# Changes to a nanobody against a bacterial BON domain-containing protein

The target is a BON domain-containing protein from Bacteria.

Target sequence: MVVGGAAGGGYYVGKDQRSVGQISDDTAITARINSHYLRDPDIKSRDIDVDTYQGVVTLHGTVPSTQALGRAIAIAKATKGVKQVVSKLSVAPGQ

Starting nanobody sequence: QVQLVESGGGLVQAGGSLRLSCAASGSTSGYIVMGWYRQAPGKQRELVATIEDDGDIEYADSVKGRFTISRDNAKNTVYLQMNSLKPEDTAVYYCRHGIIRGNRGYSYWGQGTQVTVSS

Modelled complex:
């Protein structure tokens, strides 16, 4: 059984064991993190994919510097409902 | 694709008021975060106020109590009421429309409108 996880995408390859309530909570966390990214004048939110599963946030994509990397992770960690942040972000200067 | 049109800027004396408007057109489906930012000559762009679809509002400390952000959902328009204006509020004001769609946030910026506050 393969079910899409976060809102607007099927990021999970494999079985999604979450209830509807867990999916709703994870979708809210993704939205909160993206809202914080959008508010930050130095974060390029379009370059970061925010995928939340059972309170665990995985960040995919690129950032232009190590400073931006640190800030993106810090914002995610500080967001209400987040249990853990897994960064798969790459630093790609000039982006 | 979202296009933003700002209006309402201009020249005003200290203590005066202005109301900025920003109308969005194009594809706007998703969770919306609208906001106003400003940039004075030689300075970095700074957040002034934001409003989200759920009604959550944030202001910069320098404008709290003087500026009010609001929106008209039917017109997809965000407003900034600026009261008790000071010379230090002089800047180009930019509208930003943020759309959260799936796992990403997308930002769209207006061209800016000049606000000049004379003493």
């Amino acid at each position: 059984m393969v079910v899409g996880g976060a809102a607007g995408g099927g990021y999970y390859v494999g079985k999604d064991q979450r209830s509807v309530g867990q999916i709703s909570d994870d979708t809210a966390i993704t939205a909160r993190i993206n809202s914080h990214y959008l508010r930050d004048p130095d974060i390029k939110s379009r370059d970061i994919d925010v995928d939340t599963y059972q309170g665990v946030v995985t960040l995919h994509g690129t950032v232009p510097s190590t400073q931006a990397l640190g800030r993106a992770i810090a914002i995610a960690k500080a967001t209400k409902g987040v249990k853990q942040v897994v960064s798969k972000l790459s630093v790609a200067p000039g982006q | 694709q979202v296009q933003l049109v700002e209006s309402g800027g201009g020249l005003v004396q200290a203590g005066g008021s202005l109301r900025l408007s920003c109308a969005a057109s194009g594809s706007t489906s998703g969770y919306i975060v609208m906001g106003w930012y400003r940039q004075a000559p030689g300075k970095q762009r700074e957040l002034v106020a934001t409003i989200e679809d759920d009604g959550d509002i944030e202001y910069a400390d320098s404008v709290k109590g003087r500026f009010t952000i609001s929106r008209d959902n039917a017109k997809n328009t965000v407003y900034l009421q600026m009261n008790s204006l000071k010379p230090e509020d002089t800047a180009v004001y930019y509208c930003r429309h943020g759309i959260i769609r799936g796992n990403r946030g997308y930002s769209y910026w207006g061209q800016g409108t000049q606000v000049t506050v004379s003493s």

Every structure and every binding outcome below is a computed prediction from modeled complexes of target and binder, not a measurement.

## 1. G102->A + N103->E

Both residues sit in CDR3. In the starting design, binder G102 only comes near target A7 and T30. Binder N103 does much more: its side chain hydrogen-bonds to target D49, its backbone bonds to N34 and V50, and it lies against D49 and V50.

The candidate is far inferior by the score, and the starting design remains the current lead. The model gives no trustworthy placement on the target, so no new contacts can be read. A likely factor is that E103 brings a negative charge towards acidic D49, but the pair can't separate the two changes.

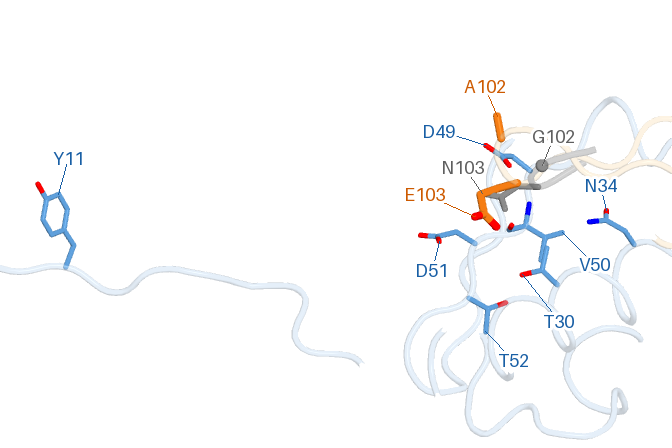
Close-up of G102->A + N103->E, with the old side chains in gray, the new ones in orange and target residues including N34, D49 and V50 in blue. Each close-up shows one of several predicted models, with close polar atoms joined by dashes; the text counts only contacts that most of the models share.

## 2. I100->V + G105->P

Binder I100, in CDR3, fills a patch made by target A31, N34, S35 and L38. Further along the loop, the backbone of binder G105 hydrogen-bonds to target N34, S45 and R46.

The predicted effect is strongly negative, and the lead stays as it was. The predicted complex is too uncertain to show what replaces these contacts. Proline has no backbone N-H to offer, which may hurt at a position that works through its backbone. This candidate alone can't say what V100 contributes.

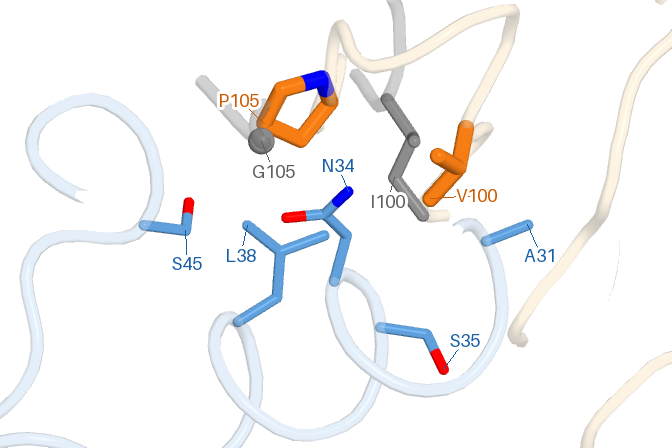
Close-up of I100->V + G105->P beside target residues A31, N34, S35, L38 and S45.

## 3. G105->D

Here G105 changes alone. The residue it replaces has no side chain, and its backbone bonds to target N34, S45 and R46.

The change is computed to be highly unfavorable, so G105 stays. Again the binder can't be placed with confidence. Aspartate could in principle attract the positive charge of target R46, so charge is a poor explanation. More likely, there is little room for a side chain here.

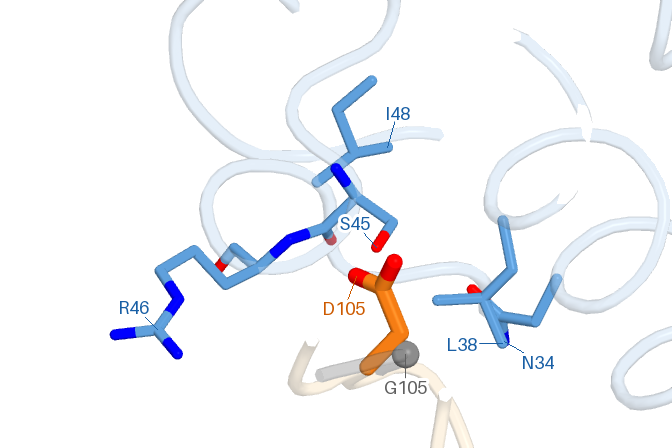
Close-up of G105->D, laid onto the earlier design's pose, near target residues N34, L38, S45, R46 and I48.

## 4. R104->V + S107->F

The side chain of binder R104, in CDR3, forms a salt bridge with target D49, lies against it, and hydrogen-bonds to the backbone of R46. Binder S107 sits close to target L38, S45 and R46 without much contact.

By the score, this candidate is far inferior to the current lead, which is kept. No reliable interface emerges. V104 can't replace the positive charge facing D49, a plausible cause, though the bulky F107 may also contribute.

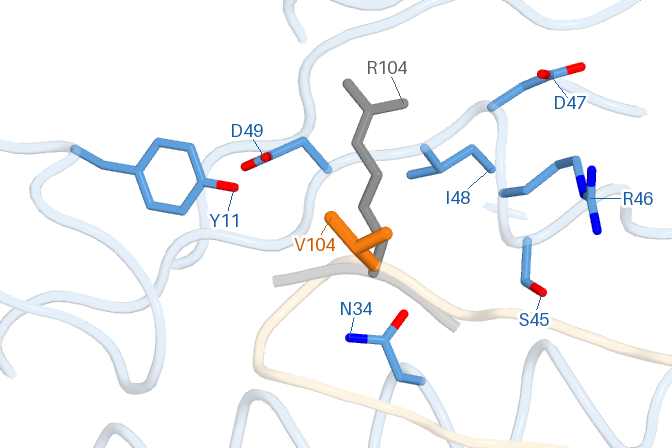
Close-up of R104->V, laid onto the earlier design's pose, with target residues including R46, D47 and D49.

## 5. R104->T

This candidate changes only R104, the binder residue that pairs with target D49 and reaches the backbone of R46.

The predicted effect is strongly negative, and R104 is retained. The model loses its confident pose here too. Threonine is polar but short and uncharged, so the result suggests that polarity alone is not enough opposite D49.

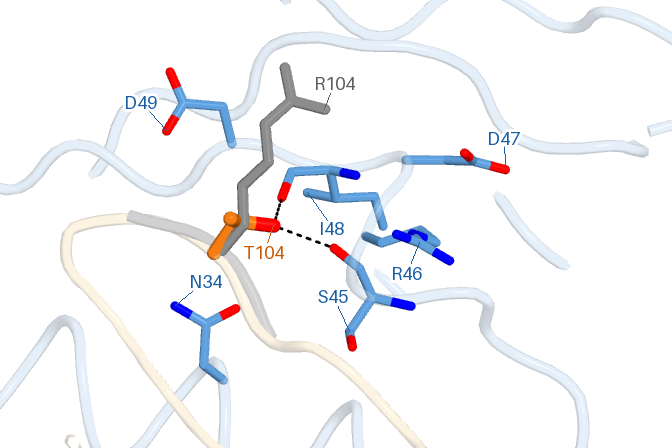
Close-up of R104->T near target residues N34, S45, R46, D47, I48 and D49.

## 6. Y106->I

Binder Y106, near the end of CDR3, rests its side chain against target R46.

Isoleucine is computed to be highly unfavorable, and the lead doesn't move. The modeled complex is not firm enough to reveal any contacts for I106. Isoleucine is hydrophobic but lacks tyrosine's aromatic ring and hydroxyl, and either loss could matter beside an arginine.

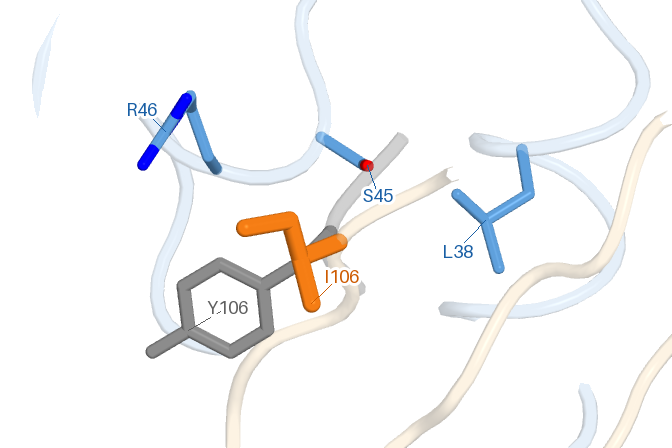
Close-up of Y106->I beside target residues L38, S45 and R46.

## 7. T50->V

Binder T50 is in CDR2, close to target R39 but making little real contact with it. Acidic binder residues E52, D56 and E58 already surround that arginine with salt bridges.

This candidate is superior by the score and becomes the current lead, so V50 is carried forward. V50 now packs against target R39, while binder V33 loses its contact with S35. A likely reason is that valine's extra hydrophobic surface suits the carbon chain of R39, whose charge is already served by the acids.

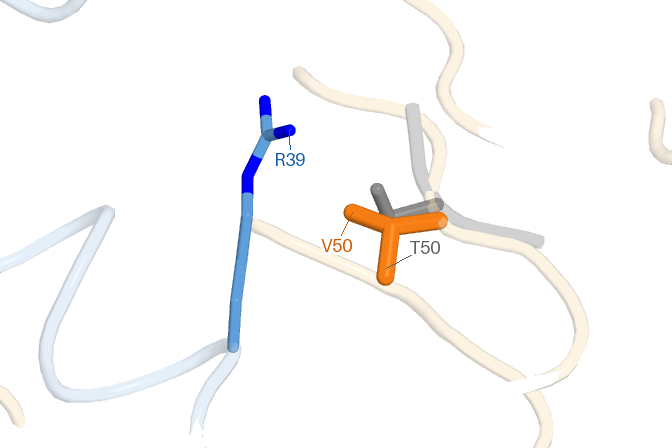
Close-up of T50->V beside target residue R39.

## 8. E58->W + N103->H

Binder E58, in CDR2, forms a salt bridge with target R39. Binder N103 holds target N34, D49 and V50 through its side chain and backbone, as in the starting design.

The predicted effect is strongly negative, and the lead with V50 stands. No dependable pose is left to inspect. W58 removes one negative charge near R39, and H103 is a larger ring in place of a compact amide. Either could be to blame, and the pair doesn't tell them apart.

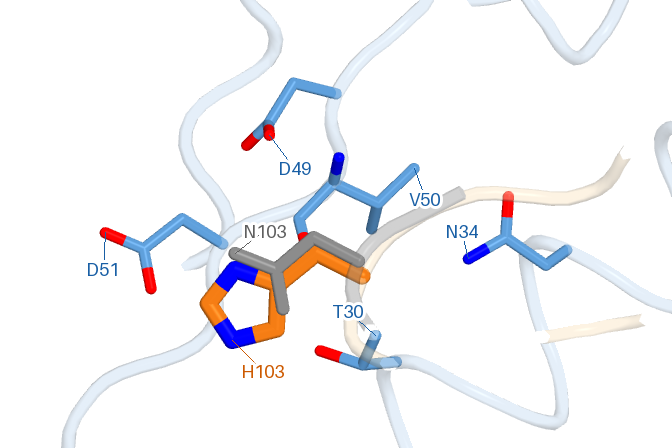
Close-up of N103->H, laid onto the earlier design's pose, near target residues T30, N34, D49, V50 and D51.

## 9. I100->V

This change now appears without a partner. Binder I100 packs against target A31, N34, S35 and L38.

The change is computed to be favorable, and V100 joins V50 in the current lead. V100 keeps A31, N34 and S35 but gives up L38. Elsewhere, binder V33 regains S35, the Y37 side chain hydrogen-bonds to the backbone of L38, and L47 packs against R39. Perhaps the slightly smaller side chain lets the neighboring binder residues settle closer.

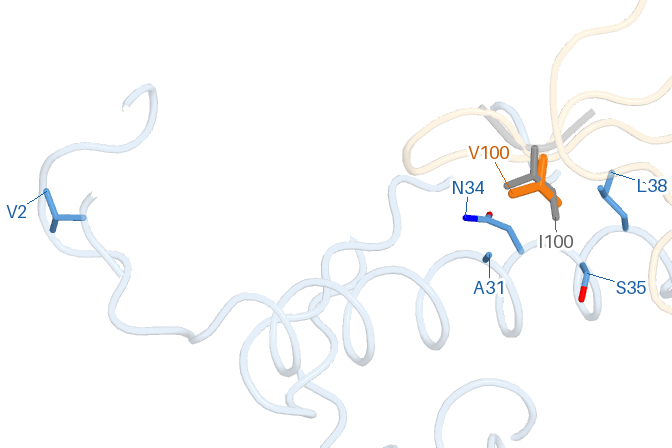
Close-up of I100->V with target residues V2, A31, N34, S35 and L38.

## 10. G102->F

In the current lead, binder G102 lies near target T30 and N34 without packing on either.

The candidate is inferior by the score, though not drastically, and G102 is kept. F102 makes no better contact than glycine did. Meanwhile V100 loses A31, N103 no longer packs on D49, and R104 loses its salt bridge with D49. The large ring probably disturbs the loop without earning anything in return.

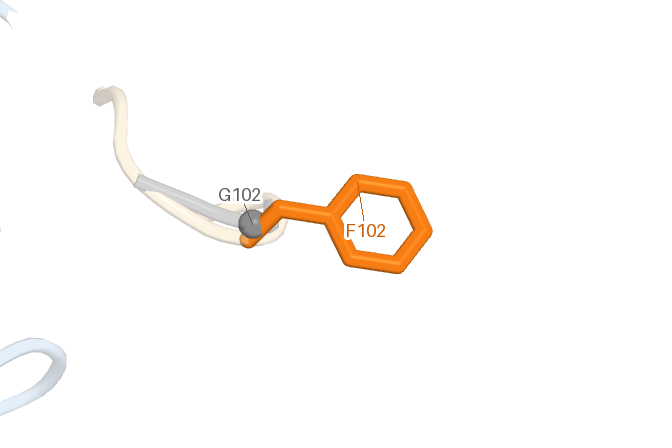
Close-up of G102->F, where no target residue is close enough to be drawn.

## 11. G102->Q

The same glycine, still only near target T30 and N34, is now replaced by a flexible polar residue.

The predicted effect is negative, again to a moderate degree, and the lead is unchanged. Q102 gains no firm contact, and N103 stops packing on target D49. Since a polar side chain fares no better than an aromatic one, the added bulk may be the shared problem.

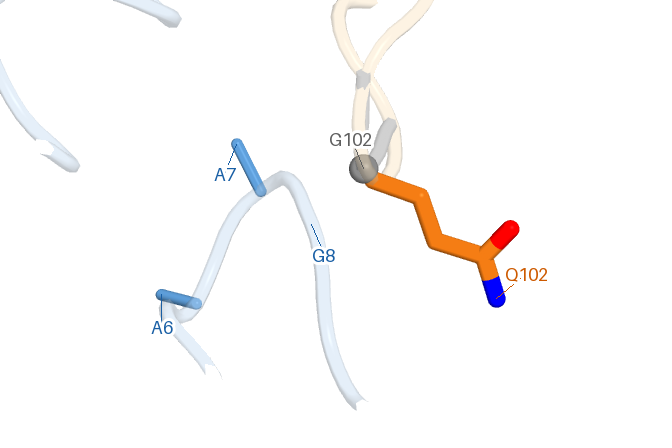
Close-up of G102->Q with target residues A6, A7 and G8.

## 12. G102->Y + G105->A

Two CDR3 glycines change together: G102, which hovers by target T30 and N34, and G105, whose backbone bonds to N34, S45 and R46.

This combination is computed to be highly unfavorable, and both glycines stay. The model can't settle on a binding pose. Even alanine adds a side chain at 105, which may be too much, but Y102 changes at the same time, so the cause remains open.

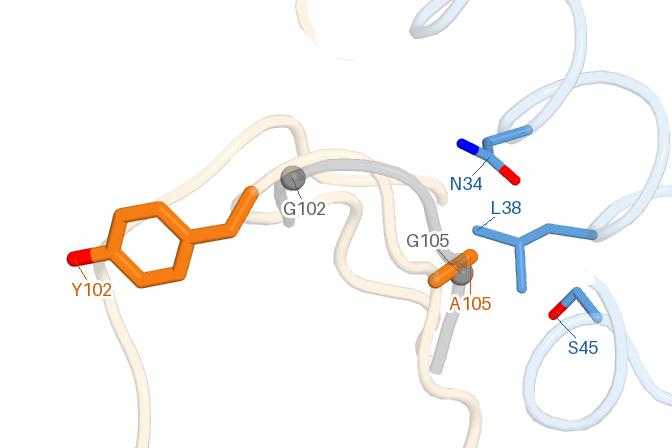
Close-up of G102->Y + G105->A near target residues N34, L38 and S45.

## 13. Y106->L + S107->L

Binder Y106 packs against target R46, and in the current lead the backbone of S107 hydrogen-bonds to that same residue.

The candidate is far inferior by the score, so the lead is retained. Nothing reliable can be said about the new contacts. Two greasy side chains beside a charged arginine look like a poor match in polarity, although the share of each is unknown.

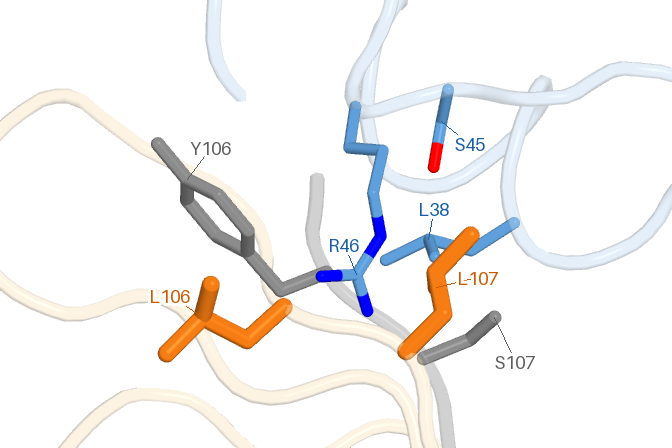
Close-up of Y106->L + S107->L, laid onto the earlier design's pose, beside target residues L38, S45 and R46.

## 14. V100->S

Binder V100 packs against target A31, N34 and S35.

The predicted effect is strongly negative, and V100 stays. This time the pose can be read: S100 is still near T30, A31, N34 and L38 but packs on none of them, and G105 loses its backbone bond to N34. Serine is small and polar, so it probably can't supply the hydrophobic contact that valine gives.

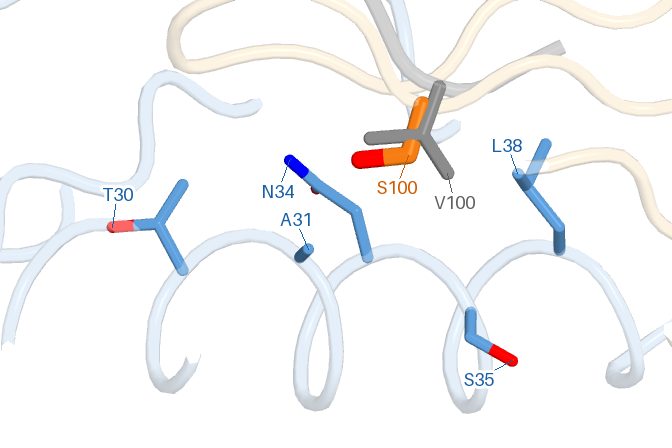
Close-up of V100->S with target residues T30, A31, N34, S35 and L38.

## 15. G105->P

Proline is now tested at 105 by itself, replacing the glycine whose backbone bonds to target N34, S45 and R46.

It is computed to be highly unfavorable, and the lead keeps G105. P105 packs on N34, L38 and S45, but all those backbone bonds are gone. N103 picks up T30 while losing its side-chain bond to D49, its packing there and its backbone pairing with V50. Added surface evidently doesn't make up for the lost hydrogen bonds.

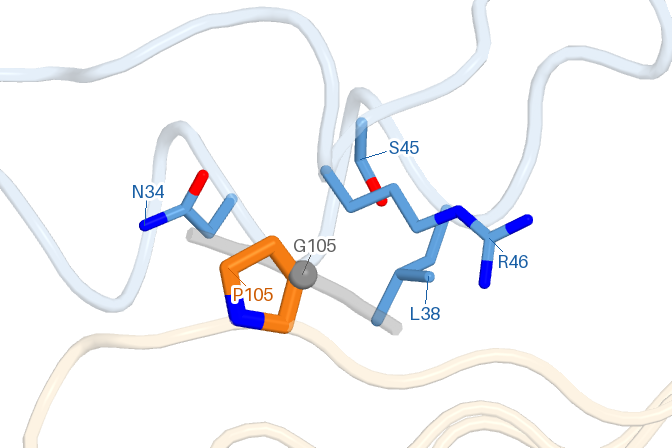
Close-up of G105->P with target residues N34, L38, S45 and R46.

## 16. R96->M + S107->D

Binder R96, at the start of CDR3, packs on target L38 and hydrogen-bonds through its side chain to the backbone of L38 and D40. The backbone of binder S107 bonds to target R46.

The candidate is superior by the score and becomes the current lead with both changes. M96 merely sits near L38. D107 keeps the backbone bond and adds a salt bridge to R46, while R104 loses its salt bridge with D49. The new pairing of opposite charges is the likeliest gain, but M96 was never tested alone.

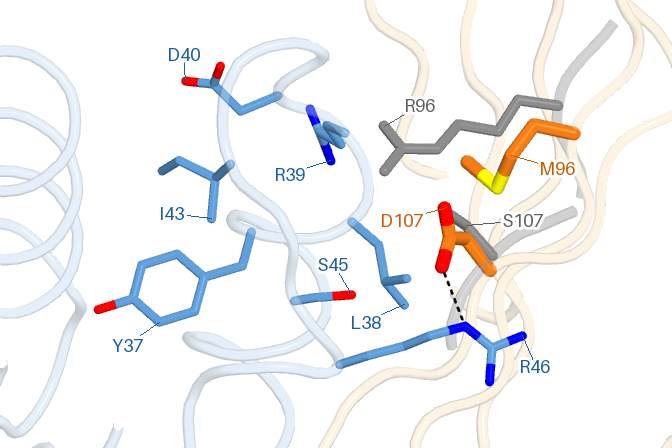
Close-up of R96->M + S107->D with target residues including L38, R39, D40 and R46.

## The final design

The last candidate is the best overall, carrying T50->V, I100->V, R96->M and S107->D. It is predicted to be far superior to the starting design, with a confident modeled interface.

Final nanobody sequence: QVQLVESGGGLVQAGGSLRLSCAASGSTSGYIVMGWYRQAPGKQRELVAVIEDDGDIEYADSVKGRFTISRDNAKNTVYLQMNSLKPEDTAVYYCMHGIVRGNRGYDYWGQGTQVTVSS

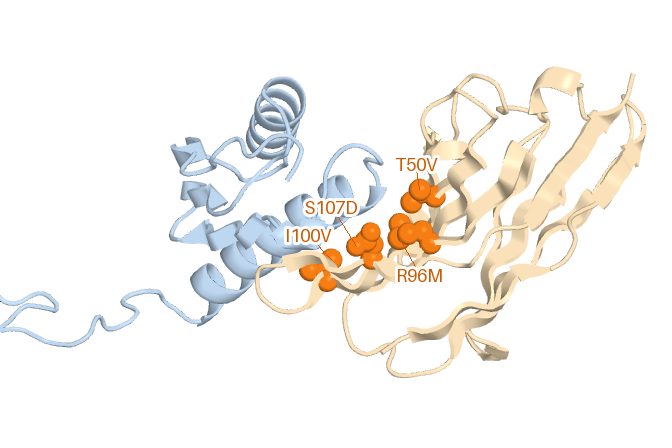
The whole final complex, with the target in pale blue, the binder in pale orange and the side chains that differ from the start as orange spheres.

## What this target wants from a binder

Around target R39, the predictions favor a hydrophobic side chain at binder position 50, set among the acids E52, D56 and E58. E58 was replaced only alongside N103, and the other two were never changed, so their individual value is inferred from contacts.

Against A31, N34 and S35, position 100 wants a modest hydrophobic residue: valine beats isoleucine, and serine fails.

Position 105 should stay glycine. Aspartate and proline each fail alone, and alanine fails in a pair. Position 102 also favors glycine, since phenylalanine and glutamine both cost something and gain no contact.

Keep arginine at 104. Its salt bridge with D49 is absent from the final model, yet it still packs on I48 and D49 and bonds to the backbone of R46, and neither valine nor threonine stands in for it. Keep N103 too, though its replacements were tested only in pairs.

Beside target R46, the predictions favor tyrosine at 106 and, more tentatively, an acid at 107. Avoid aliphatic residues at 106. Large hydrophobic ones at 107 also look unwise, though they were only tried in pairs.